# Refining a minibinder against an Anaerobacillus CxxH/CxxC protein

A histidine stands out on one strand of this site, its ring able to offer both a flat surface and a hydrogen bond. It belongs to the target, a CxxH/CxxC protein from Anaerobacillus, whose sequence here may represent just one domain.

Target sequence: MLLVCKNHIKQGLQYLNAPHIVPIKDKNFQGCCVFCEKKAEFKLFYSVPIAKIHRMNILEKIKLNKI

Starting minibinder, 94 residues: SMTIRFIINLAGEGGGSEEEEEIPPNSFVVEVTMAQAAAAVSMSEKDAVKVLLDILQEQNGVSEDDIAALGEEAEKNVAEDLRILLEVLRIVLN

Structure prediction before any mutation:
């Protein structure tokens, strides 16, 4: 897992091979950018893609909750 | 050639947890090639977000109606995350 600020997204991607990128939206998150020690804005990590069937099950669950 | 693998969250949740390296629940993954990124950054924000949404729909097997059925808040969260993705693409290509 690699934490980066906006200015160091490109450098983080150069260290990793095709990572997943998720924005950090929790204002109480205390992690810092590994390159400059400023507040981290993105998390770079390796994961497997969610299967298409799994995604459709998520949508089905949400639709049932809206009925 | 590099691929950008960005996470779109339907509930507006991000990677604020310090725990596992996992895709959050209620998420889609959008994989953008450098060719697609170059095309997107050459457009207006409105047009680029629409192109990125089309990619999301194709890769995740969801229609425009499926996203609309999720409700107004989910549509807003998807649009916001696609704007963040566009900014990431602009940074990567610049």
């Amino acid at each position: 897992m690699l934490l980066v600020c906006k200015n160091h997204i490109k450098q983080g991607l150069q260290y990793l091979n095709a990572p997943h990128i998720v924005p950090i939206k929790d204002k109480n998150f205390q992690g810092c950018c590994v390159f400059c020690e400023k507040k981290a804005e993105f998390k770079l990590f390796y994961s497997v893609p969610i299967a298409k069937i799994h995604r459709m099950n998520i949508l089905e669950k949400i639709k049932l909750n809206k009925i | 050639s590099m691929t950008i693998r960005f996470i779109i969250n339907l509930a507006g949740e991000g990677g604020g947890s310090e725990e596992e390296e996992e895709i959050p629940p209620n998420s889609f993954v959008v994989e953008v090639t450098m060719a697609q990124a170059a095309a997107a950054v050459s457009m207006s924000e409105k047009d680029a977000v629409k192109v990125l949404l089309d990619i999301l729909q194709e890769q995740n097997g969801v229609s425009e109606d499926d996203i609309a059925a999720l409700g107004e808040e989910a549509e807003k969260n998807v649009a916001e995350d696609l704007r963040i993705l566009l900014e990431v693409l602009r940074i990567v290509l610049n």

All structures are modeled, and every verdict on binding is a prediction drawn from those models, not a measurement.

The binder's first strand pairs with the target strand carrying His20. The loop that follows reaches target Pro23, Lys43 and Phe45, while the binder's last helix lies against target Lys6, Ile9 and Phe42. Each mutant is built on the baseline, the best design so far, and compared with it. Residues belong to the binder unless marked as the target's.

## Mutant 1

Judged against the baseline, changing Phe6 to Leu and Glu13 to Lys is predicted to confer much poorer binding. The strand residue Phe6 spans target Ile21 and Pro23, whereas the smaller leucine reaches only Ile21. In the loop, Lys13 gives up a faint contact with target Lys25, and Gly15 loses its backbone hydrogen bond to target Pro23. A looser hold around that proline may be the cost, though either mutation could be responsible.

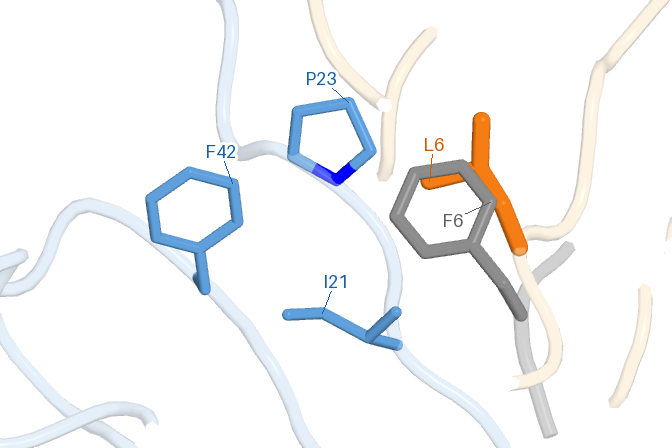
Phe6 to Leu beside target Ile21, Pro23 and Phe42, with the old side chain gray, the new one orange and target residues blue. Only one of the repeated predictions is pictured each time, with dashes for its possible hydrogen bonds; the text goes by what most predictions agree on, which may be fewer bonds.

## Mutant 2

From what the model says, Arg5 to His with Phe6 to Leu likely diminishes binding sharply. His5 hydrogen-bonds to target His20 and the backbone of target Pro19, but drops arginine's bond to target Ala18. Leu6 again misses target Pro23, and the Gly15 bond again disappears. The repetition casts suspicion on the leucine.

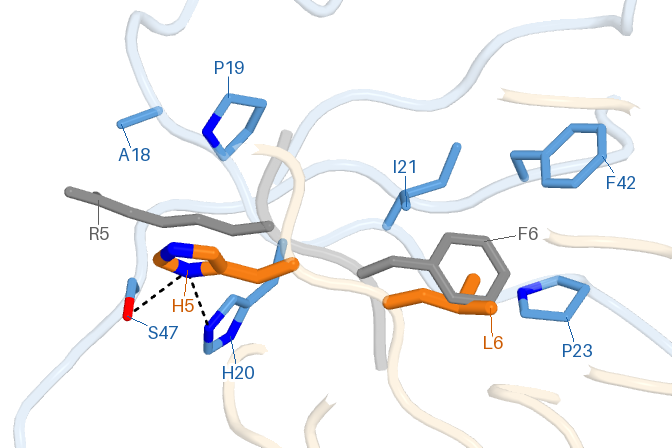
Arg5 to His and Phe6 to Leu near target Ala18, His20, Ile21 and Pro23.

## Mutant 3

For Gly16 to Leu with Asn94 to Tyr, the predicted binding outlook is negative. Leu16 rests on target Phe45 and bonds through its backbone to target Lys43, while the terminal Tyr94 makes a backbone bond to target Lys10. These gains do not explain the decline, although the loop may need glycine's flexibility.

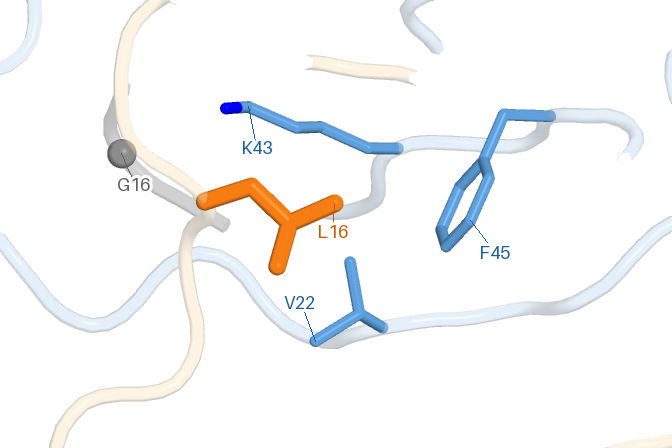
Gly16 to Leu near target Val22, Lys43 and Phe45, with the old binder overlaid on the new pose.

## Mutant 4

The thing to know about Arg5 to Gln with Leu10 to Phe is that the pair is expected to weaken the interaction. Gln5 keeps arginine's contacts and adds a hydrogen bond to target His20, and Phe10 finds target Ile58. However, Gly15 loses its bond to target Pro23, and Glu21 no longer nestles against target Met1 and Phe45. Those losses along the loop may outweigh the gains.

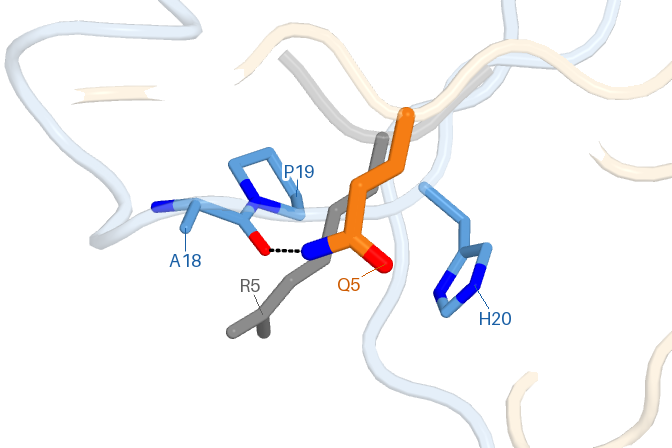
Arg5 to Gln beside target Ala18, Pro19 and His20.

## Mutant 5

Against the baseline, Arg5 to Gln with Ala69 to Gln confers essentially no change in predicted binding. Gln5 preserves the contacts with target Ala18, His20 and Ile21, and the longer Gln69 reaches from its helix to target Lys66. Position 5 apparently can do without a positive charge, which makes Phe10 the likelier problem in mutant 4.

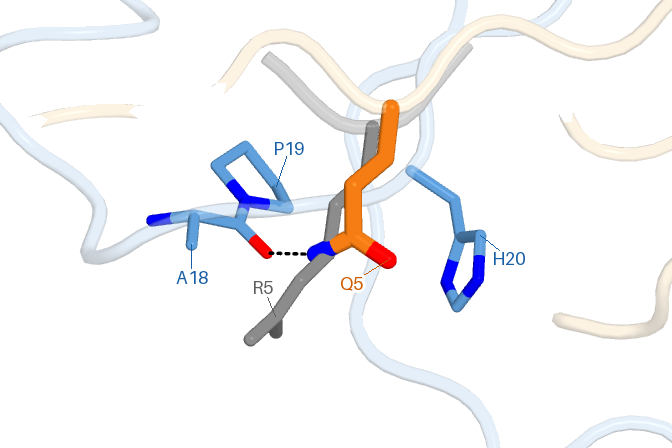
Arg5 to Gln with target Ala18, Pro19 and His20.

## Mutant 6

According to the model, Glu21 to Lys with Ile23 to Thr likely diminishes binding. Glu21 hydrogen-bonds to the backbone of target Met1 and leans on target Met1 and Phe45, whereas lysine holds nothing steadily. Thr23 trades target Ser47 and Ile50 for His54, and the Gly15 bond goes too. Reversing a charge and shrinking a hydrophobic side chain plausibly loosen this loop.

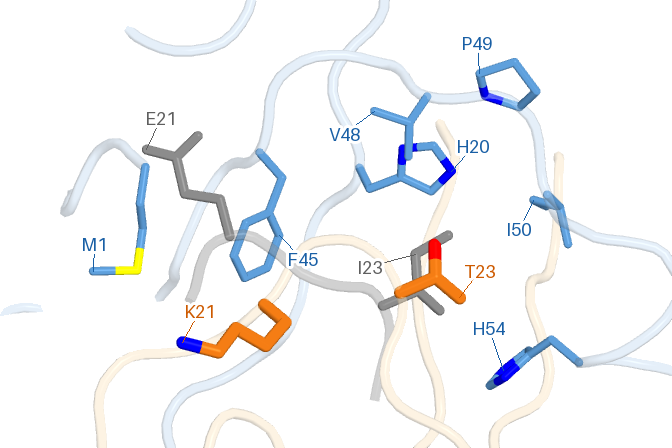
Glu21 to Lys and Ile23 to Thr near target Met1, Phe45, Ile50 and His54.

## Mutant 7

Gly14 to Leu, Gly16 to Asn and Asp81 to Gln together have a strongly negative predicted outlook. Neither new loop side chain finds a firm partner, and Gly15, between them, loses its bond to target Pro23. On the last helix, neutral Gln81 cannot keep aspartate's salt bridge to target Lys25. Both a stiffer loop and the missing charge could contribute.

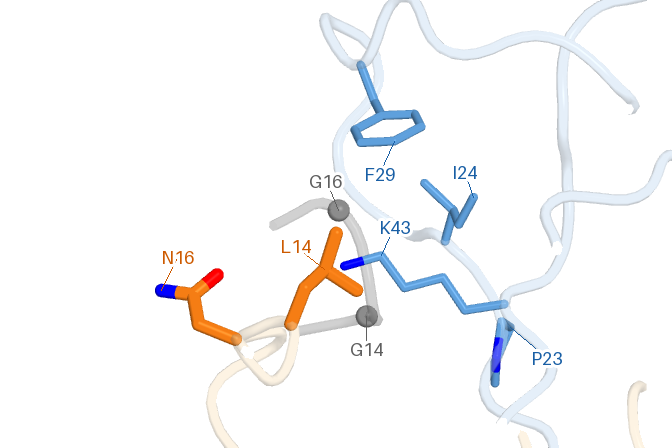
Gly14 to Leu and Gly16 to Asn near target Pro23, Phe29 and Lys43, with the old binder overlaid on the new pose.

## Mutant 8

The point about Ile7 to Leu, Glu18 to Ala and Asp66 to Lys is that they are predicted to leave the interaction much as it is. Leu7, similar in size to isoleucine, keeps the strand's bond to target Ile21 and still covers target Val22 and Phe45. Ala18 gives up target Phe29 at no evident cost, and neither residue at 66 has a steady partner.

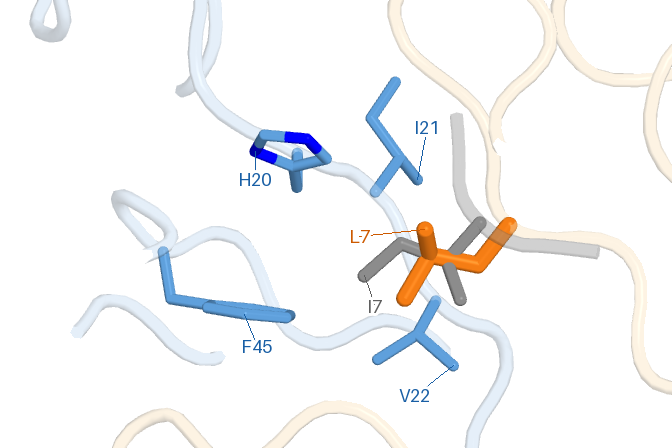
Ile7 to Leu among target His20, Ile21, Val22 and Phe45.

## Mutant 9

Compared with the baseline, Glu22 to Arg with Val30 to Ile is predicted to confer improved binding. The contacts offer little explanation: Arg22 only grazes target Phe45, and Ile30, on the second strand, has no steady target partner. Elsewhere, Ile91 gains target Ile9 and Glu18 leaves target Phe29. The benefit may be indirect, through the binder's own shape. Both mutations enter the baseline.

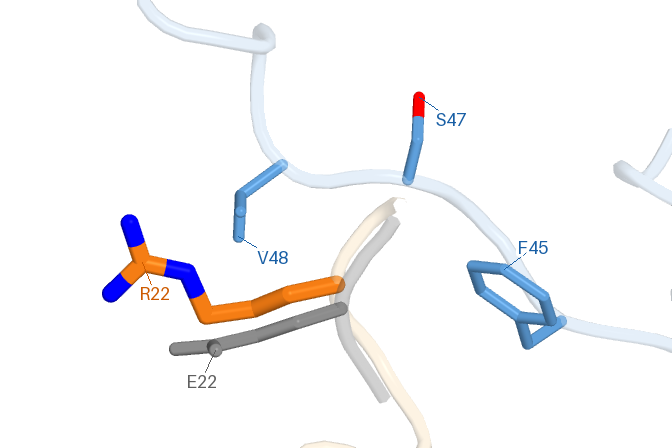
Glu22 to Arg near target Phe45, Ser47 and Val48.

## Mutant 10

By the model's account, Phe6 to Ile with Glu21 to Leu likely diminishes binding severely. The complex cannot be placed with confidence, so there are no new contacts to interpret. The mutations remove both the ring over target Ile21 and Pro23 and the carboxylate that bonds to target Met1, and their effects cannot be separated.

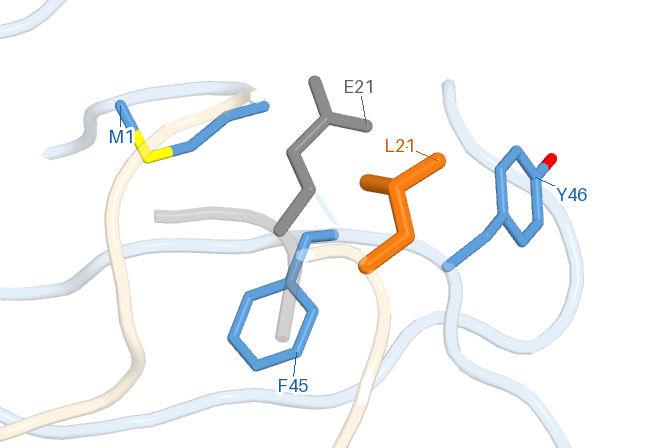
Glu21 to Leu with target Met1, Phe45 and Tyr46.

## Mutant 11

With Ile7 to Tyr and Asp66 to Glu, the predicted outlook is negative. Tyr7 hydrogen-bonds to target His20 but loses target Phe45, and nearby Arg5 lets go of target Ala18. The ring may fit this spot less well than isoleucine or leucine. In the current baseline, Asp66 forms salt bridges with target Lys63 and Lys66; Glu66 loses both, keeping only its contact with target Ile62.

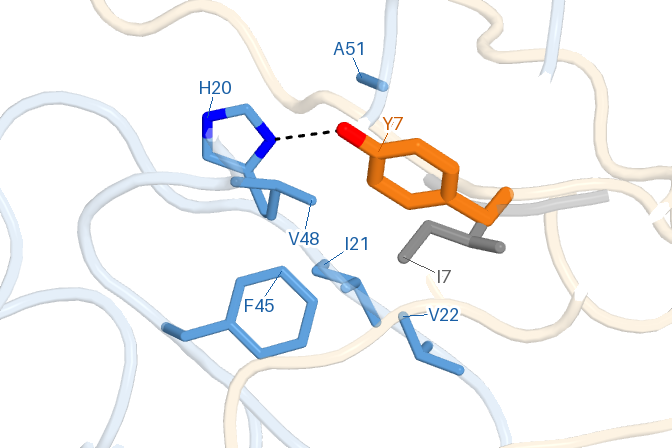
Ile7 to Tyr among target His20, Val22 and Phe45.

## Mutant 12

What matters about Asp66 to Leu with Ala69 to Gly is that the modeled interaction stays about as strong. Leu66 also keeps target Ile62 and forfeits the salt bridges, while Gly69 merely brushes target Lys66, which alanine rested against. These contacts from the third helix seem dispensable, pointing toward Tyr7 as the trouble in mutant 11.

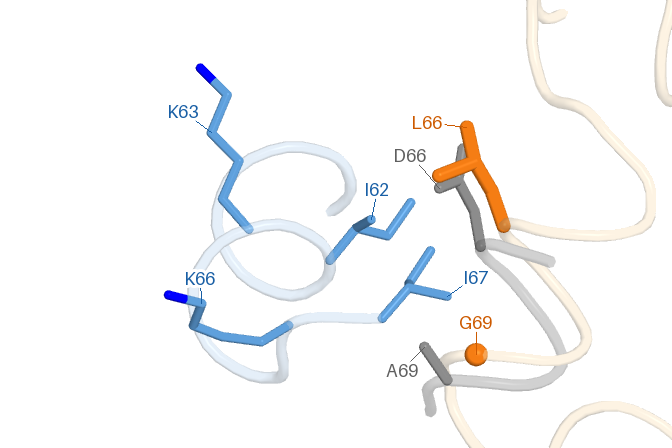
Asp66 to Leu and Ala69 to Gly facing target Ile62, Lys63, Lys66 and Ile67.

## Mutant 13

Judged against the baseline, Ala11 to Thr, Ala40 to Val and Glu87 to Asp confer no clear change in predicted binding. Positions 11 and 40 have no steady target contact before or after. On the last helix, the shorter Asp87 loses the salt bridge to target Lys6 in this model. New contacts from Leu10 to target Ile58 and Ile23 to target His54 may compensate.

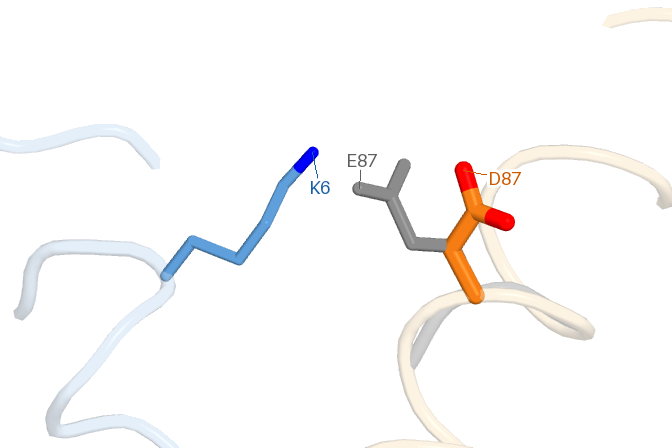
Glu87 to Asp beside target Lys6.

## Mutant 14

From what the model says, Pro25 to His with Val92 to His likely diminishes binding. His25 only skims target His54 and Ile58, and removing proline may relax a useful loop restraint. Near the binder's end, His92 touches target Leu13 but lacks the backbone bond that Val92 makes to target Lys10. Either change could account for the decline.

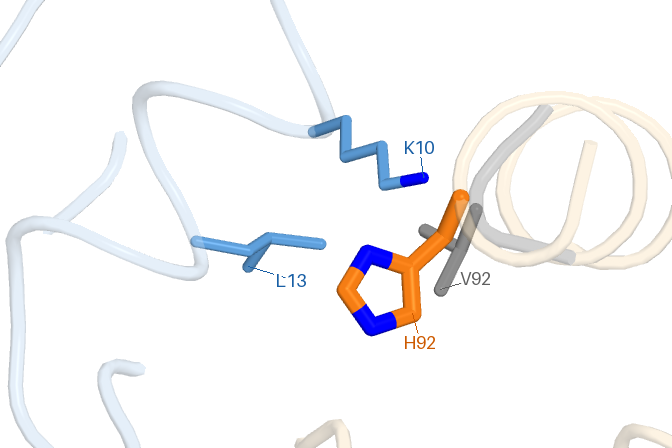
Val92 to His near target Lys10 and Leu13.

## Mutant 15

For Thr3 to Pro, Asn26 to Asp and Asp54 to Arg, the predicted outlook is neutral. Pro3 lightly touches target Ala18, and position 54 stays without a partner. The new negative charge of Asp26, in the loop, forms a salt bridge with target Lys61, but Ile7 loses target Phe45, possibly offsetting it.

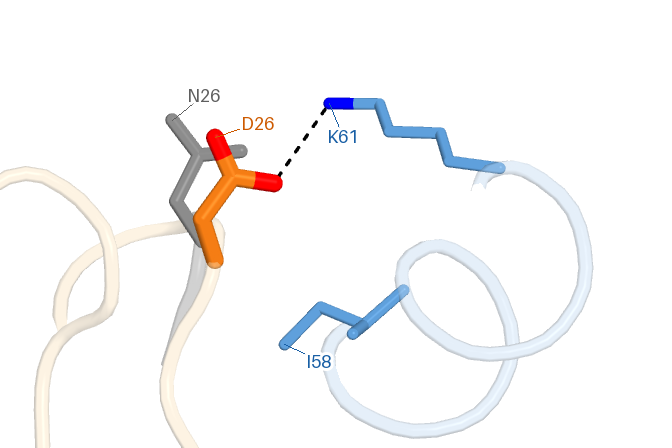
Asn26 to Asp beside target Ile58 and Lys61.

## Mutant 16

The thing to know about Thr3 to Pro, Asn26 to Asp and Ala39 to Glu is that they are expected to leave binding about level. Glu39, like the alanine, has no steady target contact. The bridge from Asp26 to target Lys61 returns, this time without the loss at Ile7, so it seems worth little. Exposed salt bridges often are, because water competes for both charges.

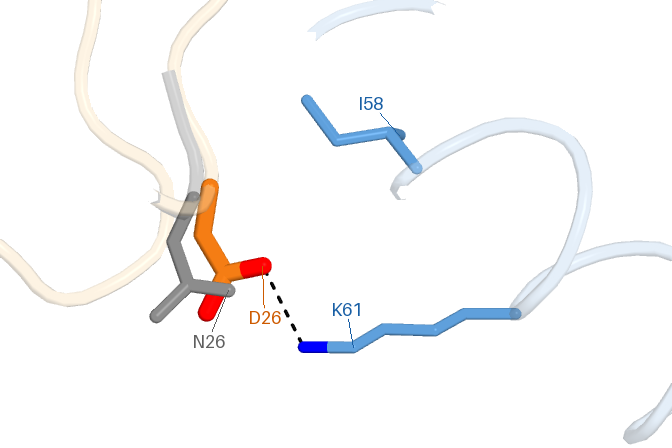
Asn26 to Asp with target Ile58 and Lys61.

## Mutant 17

Relative to the baseline, Glu21 to Asn with Ile84 to Ala confers little change in predicted binding. Asn21 releases target Met1 but, unlike Lys21, stays against target Phe45. On the last helix, Ala84 is too short to reach target Pro23 and Phe42. Phe6 now touches that phenylalanine and may partly cover the loss.

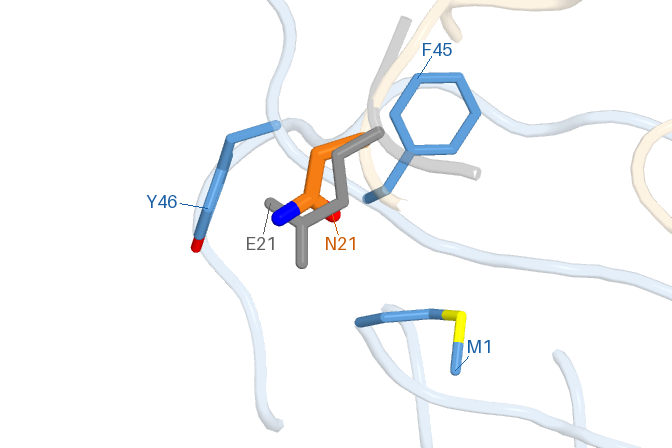
Glu21 to Asn near target Met1, Phe45 and Tyr46.

## Mutant 18

According to the model, Thr3 to Pro, Glu75 to Arg and Glu87 to Asp likely enhance binding greatly. Pro3 grazes target Ala18, Arg75 has no steady partner, and Asp87 this time keeps the bridge to target Lys6. Elsewhere, Met2 settles on target Ala18 and Leu10 on target Ile62 and Ile67, while Asp66 leaves Ile62.

Pro3 and Asp87 each appeared in neutral mutants, so the gain may come from Arg75 acting indirectly or from the combination. All three mutations enter the baseline.

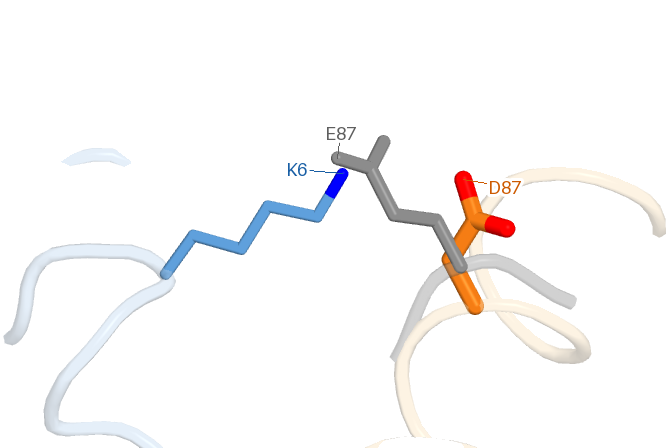
Glu87 to Asp facing target Lys6.

## Mutant 19

Phe6 to Met, Glu13 to Ala and Glu21 to Val together have a strongly negative predicted outlook. Met6 still reaches target Ile21 and Pro23, so contact alone may not replace the ring. Ala13 loses a faint touch on target Lys25, and Val21 only skims target Met1 and Phase-neighboring Phe45. The loop also loses the backbone bonds from Gly15 to target Pro23 and Glu20 to target Lys43. No single mutation can be blamed.

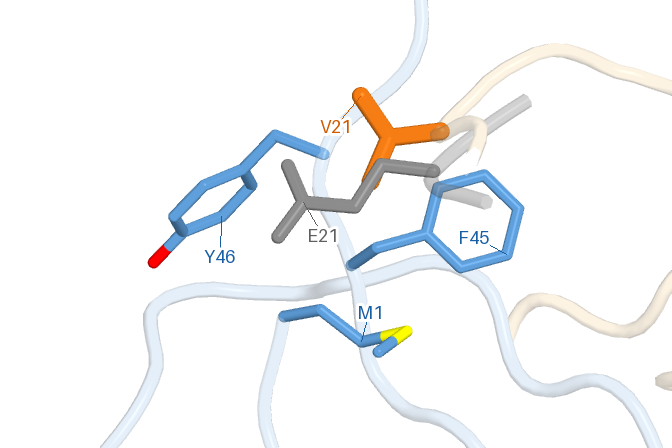
Glu21 to Val near target Met1, Phe45 and Tyr46.

## The final design

Mutant 18 is the best overall, with a confidently modeled interface and far better predicted binding than the start. It carries Thr3 to Pro, Glu22 to Arg, Val30 to Ile, Glu75 to Arg and Glu87 to Asp.

Final sequence: SMPIRFIINLAGEGGGSEEEERIPPNSFVIEVTMAQAAAAVSMSEKDAVKVLLDILQEQNGVSEDDIAALGEEARKNVAEDLRILLDVLRIVLN

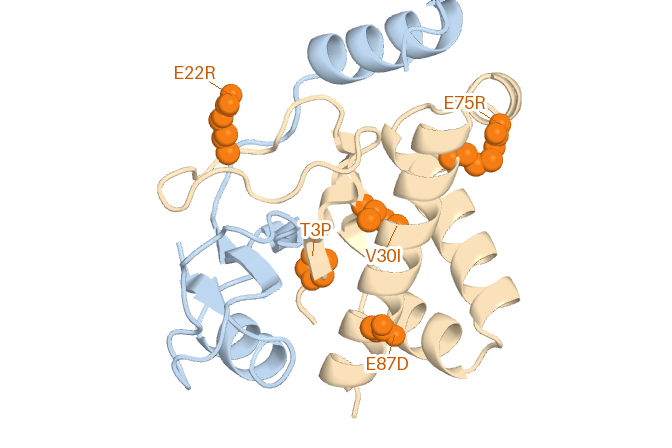
The whole final complex, with the target pale blue, the binder pale orange and side chains that differ from the start as orange spheres.

## What this target wants

The predictions favor a binder strand paired with target Ile21 through positions 5 and 7. They favor arginine or glutamine at 5, phenylalanine at 6 over target Ile21 and Pro23, and isoleucine or leucine at 7, rather than tyrosine. Every mutant replacing Phe6 fares far worse, though each carries other mutations too.

In the loop, the models favor glycines at 14 to 16, and every loss of the bond from Gly15 to target Pro23 accompanies a decline. Position 21 appears to suit glutamate or asparagine resting on target Phe45, rather than lysine, leucine or valine. Hydrophobic residues at 10 and 23 cover target Ile62 and Ile50, respectively.

On the last helix, the favored design sets acids at 81 and 87 against target Lys25 and Lys6, and aliphatic residues at 88 and 91 against target Ile9. Salt bridges from 26 and 66 seem to add little. The predictions argue against disturbing the strand and loop to gain extra contacts, and they favor exploring positions that hardly touch the target, since both improved mutants include such changes.